# Reading an antibody interface on an M67 metallopeptidase

The target is an M67 family metallopeptidase from Actinomycetota, possibly one domain of a larger protein. The site combines a helical face, where greasy side chains lie beside acidic ones, with neighboring loops and strands. The binder is an antibody Fv.

Target sequence: MEVPVRRDLRRRPRRGRGHARPRGLLVSLNIPAPLARDLVDHAERDFPNECCGMIGGRDGVAEVVYRATNIEASPFMYVIDPREQLRIMDEIDDAGLDLLAIYHSHTRSVAYPSRTDVELAFFPQVHYLIISLAERETPDLRAFRIARTTPPEDGITEVPVVVND

Starting design: VH: QVQLVQSGAEVKKPGASVKVSCKASGYTRTWYDMHWVRQAPGQGLEWMGETYFRKGETTYNEKFKGKATMTRDTSTSTAYMELSSLRSEDTAVYYCTITIFVFLSMEYWGQGTLVTVSS VL: DIVMTQTPLSLSVTPGQPASISCRSSQSVLFLDVVNFLEWYLQKPGQSPKLLIYKASNRGSGVPDRFSGSGSGTDFTLKISRVEAEDVGVYYCFQTLQLPFTFGQGTKLEIK

Predicted structure:
């Protein structure tokens, strides 16, 4: 199910990421512990189907989890209704936040983007957060950027997830 | 319904500047890219660049860097493209077109703005 | 820059007959071996362009099913199963994998 590609040498990243960081630091996704528990709870509640939703935040720090409905109701993939996506994005905007991440769960596989996840990745500037329940007792949270890039980098780049407090 | 209404046709002399506007209605949020596309008389379409409306950040086709300046005003939902140091080769119809992020295609287009550069 | 080459540059079709337009890119537009960032547009006389096909094969909203797109990587085809008078105009392919985004030179379709 995972995308086996490390060969996206043919694209350029969109300009417009507003991150100002010291030279040499990696951008990370910072998630307060209560929100990380909320994400895991959502994944466990929807099991054996994939859960999904969106995260609003500021400066790489998650502030609000917006659970969404997986209209596929499937253990293999997720789809958020485009109108629900727009409503959640409007709520994030109204809260004075930015869209920080789109998340979903994997119920049987590791936390890494599948081919379908790549096909459905619409937002090159957000984190795609995956919660894996492949080991139910030790859920795994990993985040990725899925973007058209130049110069040659993988189109899938892992971003460190830091759970705080 | 999303609609894009562009400013009217312009006639300019070589060396002048022109600023074309594109007002979006029917979607007043900022989760979109606004693109600019040029079409010289009797010729095909040419992508000039895009502005991420939420952040105001612009990516230019290198061919138009220094010629075009793309900006936007979130309070009026209006994008702008200014062309400087106009030459006769800049005579064209200039289109704006929008990609709303959830849909990722240039589905809505402005009516086009003819800019004529003549001596 | 990725060069998009369309063939033919012009065709004249009797109403009711099929039409086929080819688009070839100088480099693959297939992202991560999953998604072709290839679109088709129709510009009718005196009008703005209108989206027909996105991601190589998906019809845009309100586009009749007589239009279909196919292909992958570097070779793409737009087909019209039965040409109608309203299909007159210039057809463009367009890639959005690599900056700058580039159009093909256009294919003018006329009714014979």

All structures and binding effects here are computed, not measured, and may be mistaken. Binder residues carry HC (heavy chain) or LC (light chain), while unprefixed residues belong to the target. Numbering is sequential along each chain.

At the outset, the heavy chain covers the helix around L86, M89 and D93, and the light chain lies against V118, E119 and R148. A script picks the replacements, and each candidate is compared with the current lead, initially the starting design.

## 1. What does HC L104->M + LC F31->D + LC Q98->R do?

It brings a large predicted loss, with no reliable pose. HC L104 and LC Q98 have no steady contacts to lose, but LC F31 nestles against V118, I146, A147, R148 and G155. Putting a small, charged aspartate in that largely nonpolar spot is the likeliest cause, though it is not tested alone.

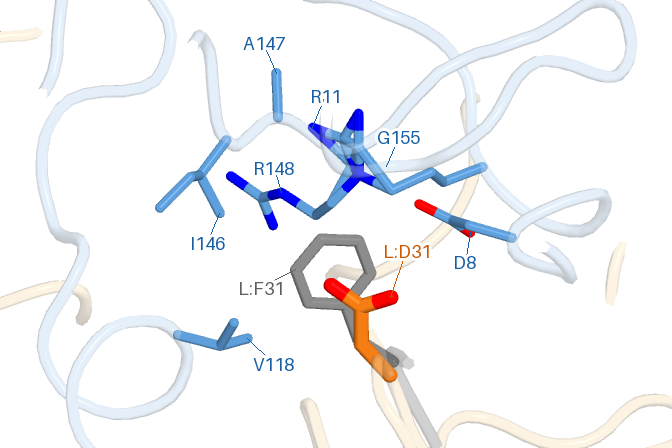
LC F31->D overlaid on the earlier pose near target V118, I146 and R148, with the old side chain gray, the new orange and target residues blue. Here and below, any dashes link polar atoms that lie close in one sampled model; only those that persist from model to model count as bonds in the text.

## 2. How does HC W31->M + LC L97->S + LC L99->I fare?

It ranks worse. HC M31 still meets M89 and L99, but LC S97 only grazes R148, where leucine rested firmly. LC position 99 remains marginal. The pose shifts, giving HC F101 contact with M89 but costing HC R29 its salt bridges to D93 and D94. The smaller side chains may cover the surface less well.

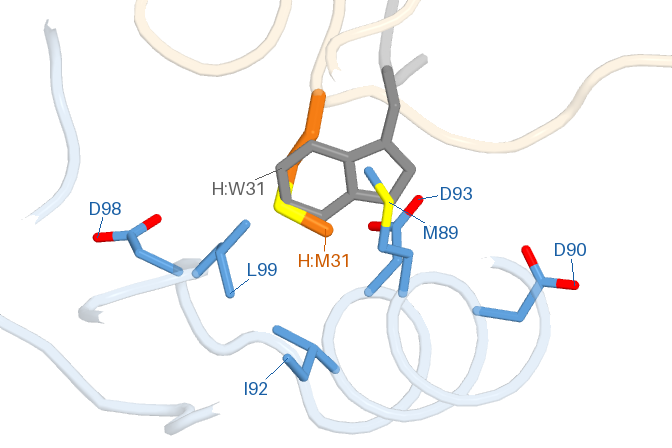
HC W31->M beside target M89, D93 and L99.

## 3. What follows from HC V102->T + HC F103->H + HC M106->E?

The calculation favors it, and all three replacements enter the current lead. HC V102 lay against P82, Q85, L86 and M89, whereas threonine merely brushes F122. HC H103 trades phenylalanine's contacts with P82 and L86 for V79 and F122, and HC E106 makes no steady contact.

The pose moves, and HC R29 loses its bridges to D93 and D94. The more polar loop may sit better in its new position, but the contacts do not readily explain the gain.

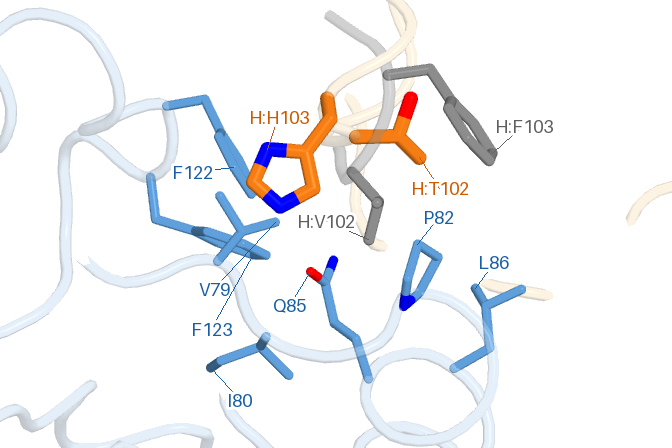
HC F103->H + HC V102->T near target V79, P82, L86 and F122.

## 4. Where does HC R29->S + HC F101->Y + LC V34->T lead?

The predicted loss is large, and no dependable pose emerges. Serine cannot reproduce HC R29's salt bridge to D90 and is too short to cover L86 as well. The other replacements add hydroxyls where HC F101 meets F123 and LC V34 meets R115, V118 and E119. Any of these could disturb the fit.

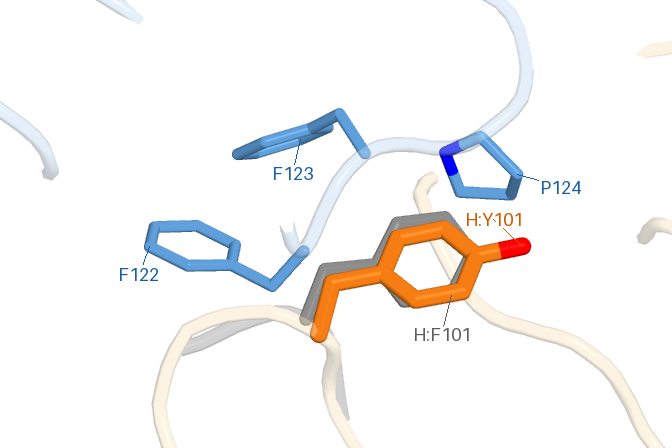
HC F101->Y overlaid on the earlier pose beside target F122, F123 and P124.

## 5. What about HC F101->L + HC T102->Y + LC L32->I?

This candidate ranks far worse and cannot be placed with confidence. Leucine removes the ring against F123, while tyrosine adds bulk near F122. Isoleucine branches closer to the backbone than LC L32, which fits against V118, G155 and I156. Shape may therefore matter even among greasy residues.

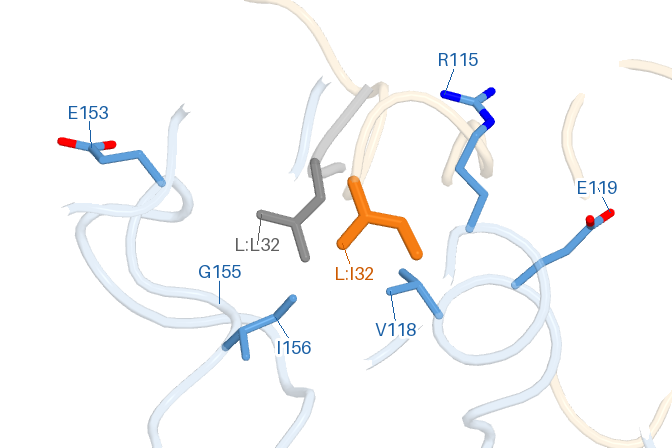
LC L32->I overlaid on the earlier pose near target V118, G155 and I156.

## 6. What is the effect of HC R54->F + LC L32->M + LC L97->Y?

It is strongly disfavored by the calculation, leaving the pose uncertain. HC R54 forms salt bridges to D93 and D98 and a hydrogen bond to the backbone of target L97. Phenylalanine can do neither, making it a plausible culprit, although the light chain replacements also alter packing near V118 and R148.

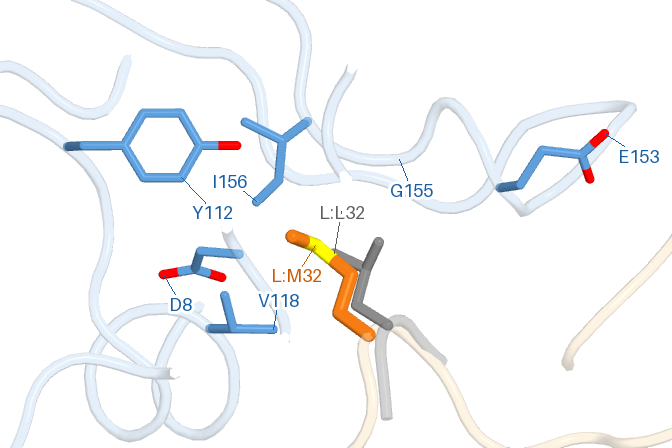
LC L32->M overlaid on the earlier pose near target V118, G155 and I156.

## 7. How does HC R29->K + HC T102->Q + LC F31->H compare?

It ranks far below the current lead, without a trustworthy pose. Lysine keeps the charge facing D90 but lacks arginine's broad, flat tip. Glutamine lengthens the side chain near F122, and histidine makes the ring beside I146 more polar. Their effects cannot be separated.

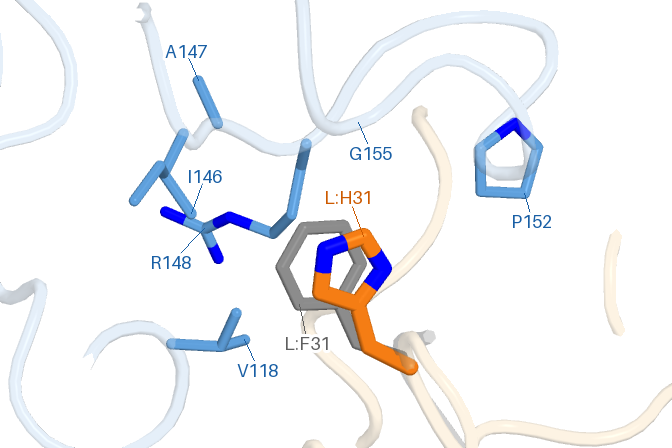
LC F31->H overlaid on the earlier pose near target V118, I146 and R148.

## 8. What happens with LC F31->H + LC F37->M + LC T96->D?

The combination is predicted to be harmful. LC H31 hydrogen-bonds to the backbone of A147 but gives up phenylalanine's broad packing. LC M37 hardly reaches R148, and LC D96 loses threonine's hydrogen bonds to it, forming no salt bridge despite its opposite charge.

In the shifted pose, HC R29 regains its bridge to D93, while LC L97 leaves R148 and LC L32 leaves I156. A loosened light chain grip probably explains the loss.

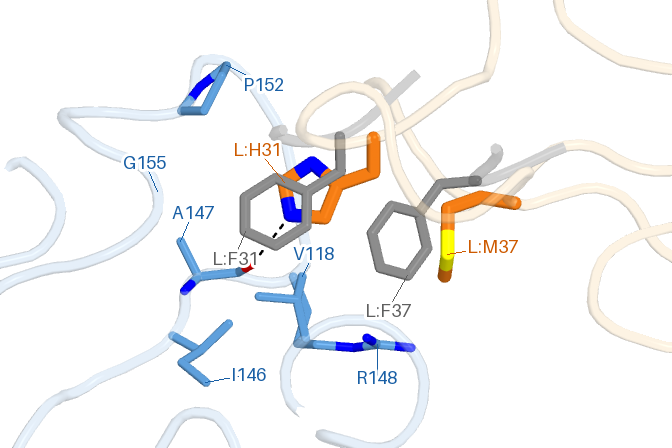
LC F31->H + LC F37->M near target I146, A147 and R148.

## 9. What comes of HC H103->L + LC V34->G + LC F37->L?

A large predicted loss follows, with no convincing pose. Leucine replaces the rings that meet V79 and F122 on one side and R148 on the other. Glycine removes the side chain touching R115, V118 and E119 and makes the loop more flexible. Several supports may be weakened at once.

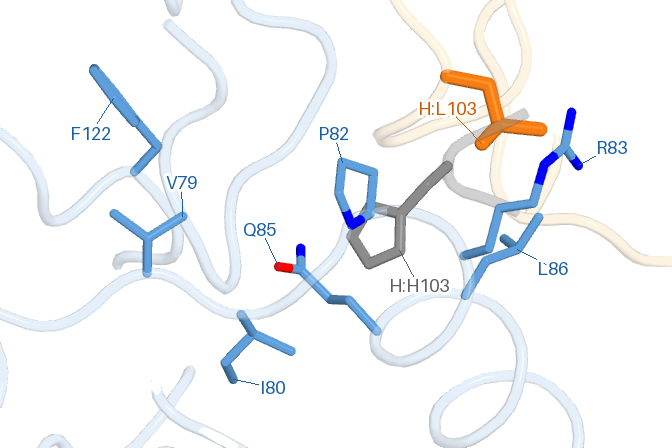
HC H103->L near target V79, P82 and F122.

## 10. How is HC R54->S + HC F101->Q + LC F101->M judged?

The calculation heavily disfavors it and finds no secure placement. Serine removes the charge facing D93 and D98, and glutamine removes the aromatic partner of F123. LC F101 only skims R148, so the heavy chain replacements seem the likelier causes.

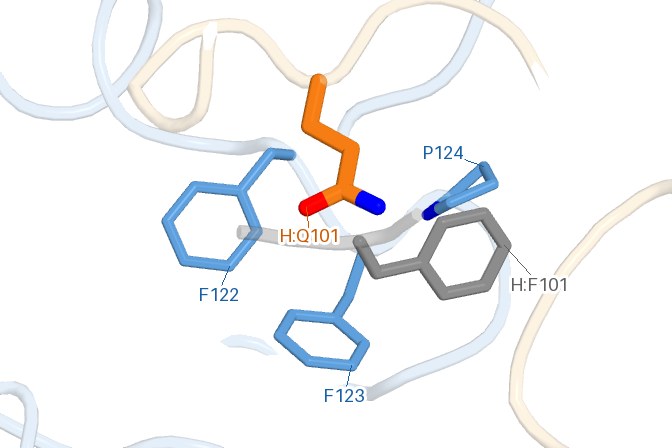
HC F101->Q overlaid on the earlier pose beside target F122, F123 and P124.

## 11. What does HC W31->M + LC F31->L + LC L97->I bring?

The result is a predicted loss. HC M31 keeps contact with M89, D93 and L99 but cannot supply tryptophan's hydrogen bond to D93. LC L31 leaves phenylalanine's niche for P152. LC I97 holds R148 and adds P152, and the shifted pose brings HC L104 onto L86. These additions apparently fail to make up for the two aromatic side chains.

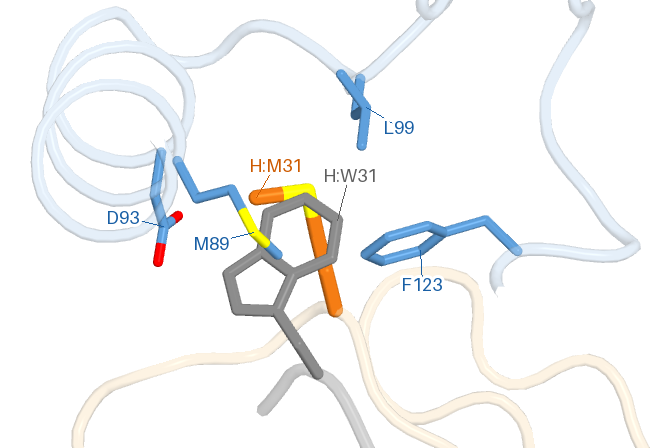
HC W31->M beside target M89, D93 and L99.

## 12. Where does HC D33->M + HC E57->D + LC L99->Y rank?

It ranks better and becomes the current lead, carrying all three replacements forward. None of the old side chains had a steady contact. Now HC D57 hydrogen-bonds to Q125 and HC M33 lightly touches P124, while LC Y99 still makes no lasting contact.

As the pose adjusts, HC Y52 settles against P124 and Q125, and HC F101 reaches P124. Wider coverage of this loop plausibly outweighs the lost salt bridge between HC K55 and D98, though no single replacement can take the credit.

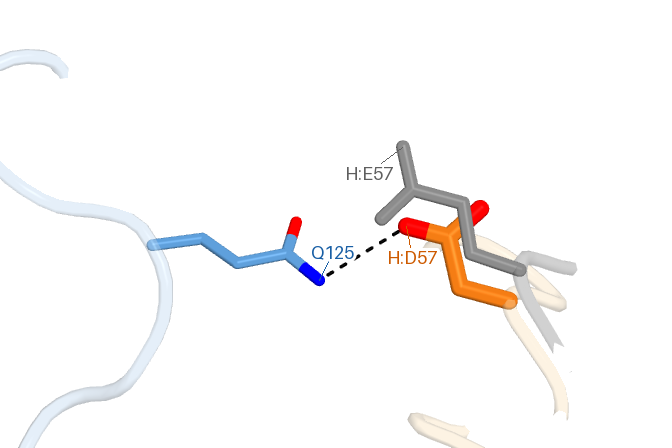
HC E57->D beside target Q125.

## 13. What changes with HC Y52->H + LC L32->M + LC F37->P?

The ranking falls sharply, and the pose is unresolved. Histidine offers P124 and Q125 a smaller ring, and methionine reshapes the contact with V118, G155 and I156. Proline removes the aromatic face against R148 and constrains the backbone, which may distort the loop.

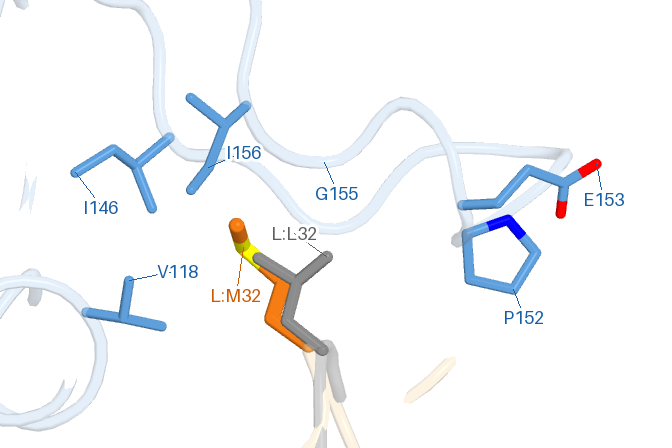
LC L32->M overlaid on the earlier pose near target V118, G155 and I156.

## 14. What results from HC K55->H + LC F37->Y + LC L97->V?

It is predicted to be very harmful. HC H55, like the lysine, only grazes D98 and Q125. LC Y37 stays against R148 and adds a hydrogen bond to the backbone of E119. The shorter LC V97 nearly loses R148, and the pose shifts HC R29 off L86. These modest changes do not account well for so large a drop.

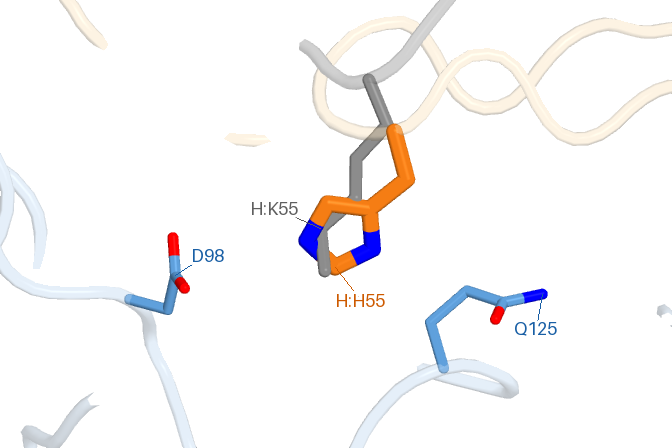
HC K55->H near target D98 and Q125.

## 15. How does HC R29->S + LC V34->L + LC V35->K turn out?

It ranks far worse, with no credible pose. Serine again removes the charge facing D90. Both valines lie against V118 and E119, where longer side chains may crowd the helix, even though lysine could in principle pair with E119.

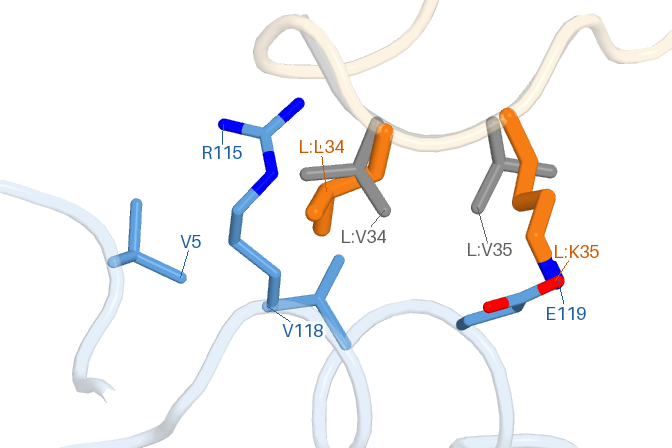
LC V34->L + LC V35->K overlaid on the earlier pose near target R115, V118 and E119.

## What does this target want from a binder?

The best design is candidate 12, which carries HC D33->M + HC E57->D + HC V102->T + HC F103->H + HC M106->E + LC L99->Y. It ranks far better than the start, and its predicted interface is moderately confident.

Final design: VH: QVQLVQSGAEVKKPGASVKVSCKASGYTRTWYMMHWVRQAPGQGLEWMGETYFRKGDTTYNEKFKGKATMTRDTSTSTAYMELSSLRSEDTAVYYCTITIFTHLSEEYWGQGTLVTVSS VL: DIVMTQTPLSLSVTPGQPASISCRSSQSVLFLDVVNFLEWYLQKPGQSPKLLIYKASNRGSGVPDRFSGSGSGTDFTLKISRVEAEDVGVYYCFQTLQYPFTFGQGTKLEIK

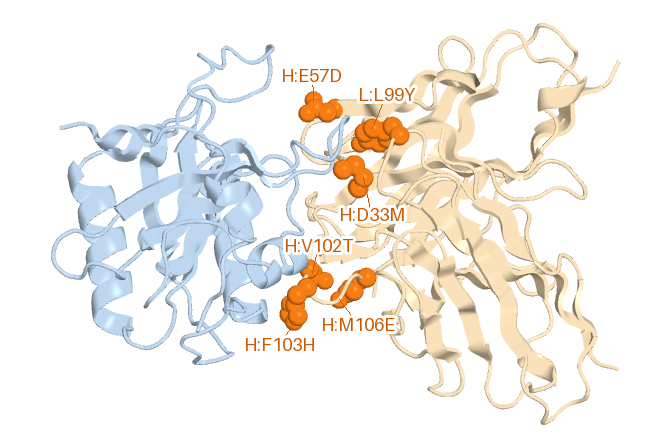
The final complex, with the target pale blue, the binder pale orange and side chains that differ from the start as orange spheres.

Because replacements come in groups, preferences at single positions are inferences. On the heavy chain, the predictions favor arginines at HC 29 and HC 54, facing D90 and D93, and HC W31 over M89 and L99. They favor rings along the stretch from F122 to Q125, supplied by HC H103, HC F101 and HC Y52, with HC D57 as a hydrogen-bond partner for Q125.

On the light chain, they favor LC F31 between V118, I146 and R148, LC L32 against I156, and compact valines at LC 34 and LC 35 beside E119. R148 appears best held by the ring of LC F37, the hydrogen bonds of LC T96 and the nonpolar bulk of LC L97.

The predictions argue against removing those arginines, shrinking or polarizing the aromatic anchors, and trading snug packing for an isolated hydrogen bond or a promising charge. They favor keeping the light chain's contacts intact while adjusting the heavy chain around the loop from F122 to Q125.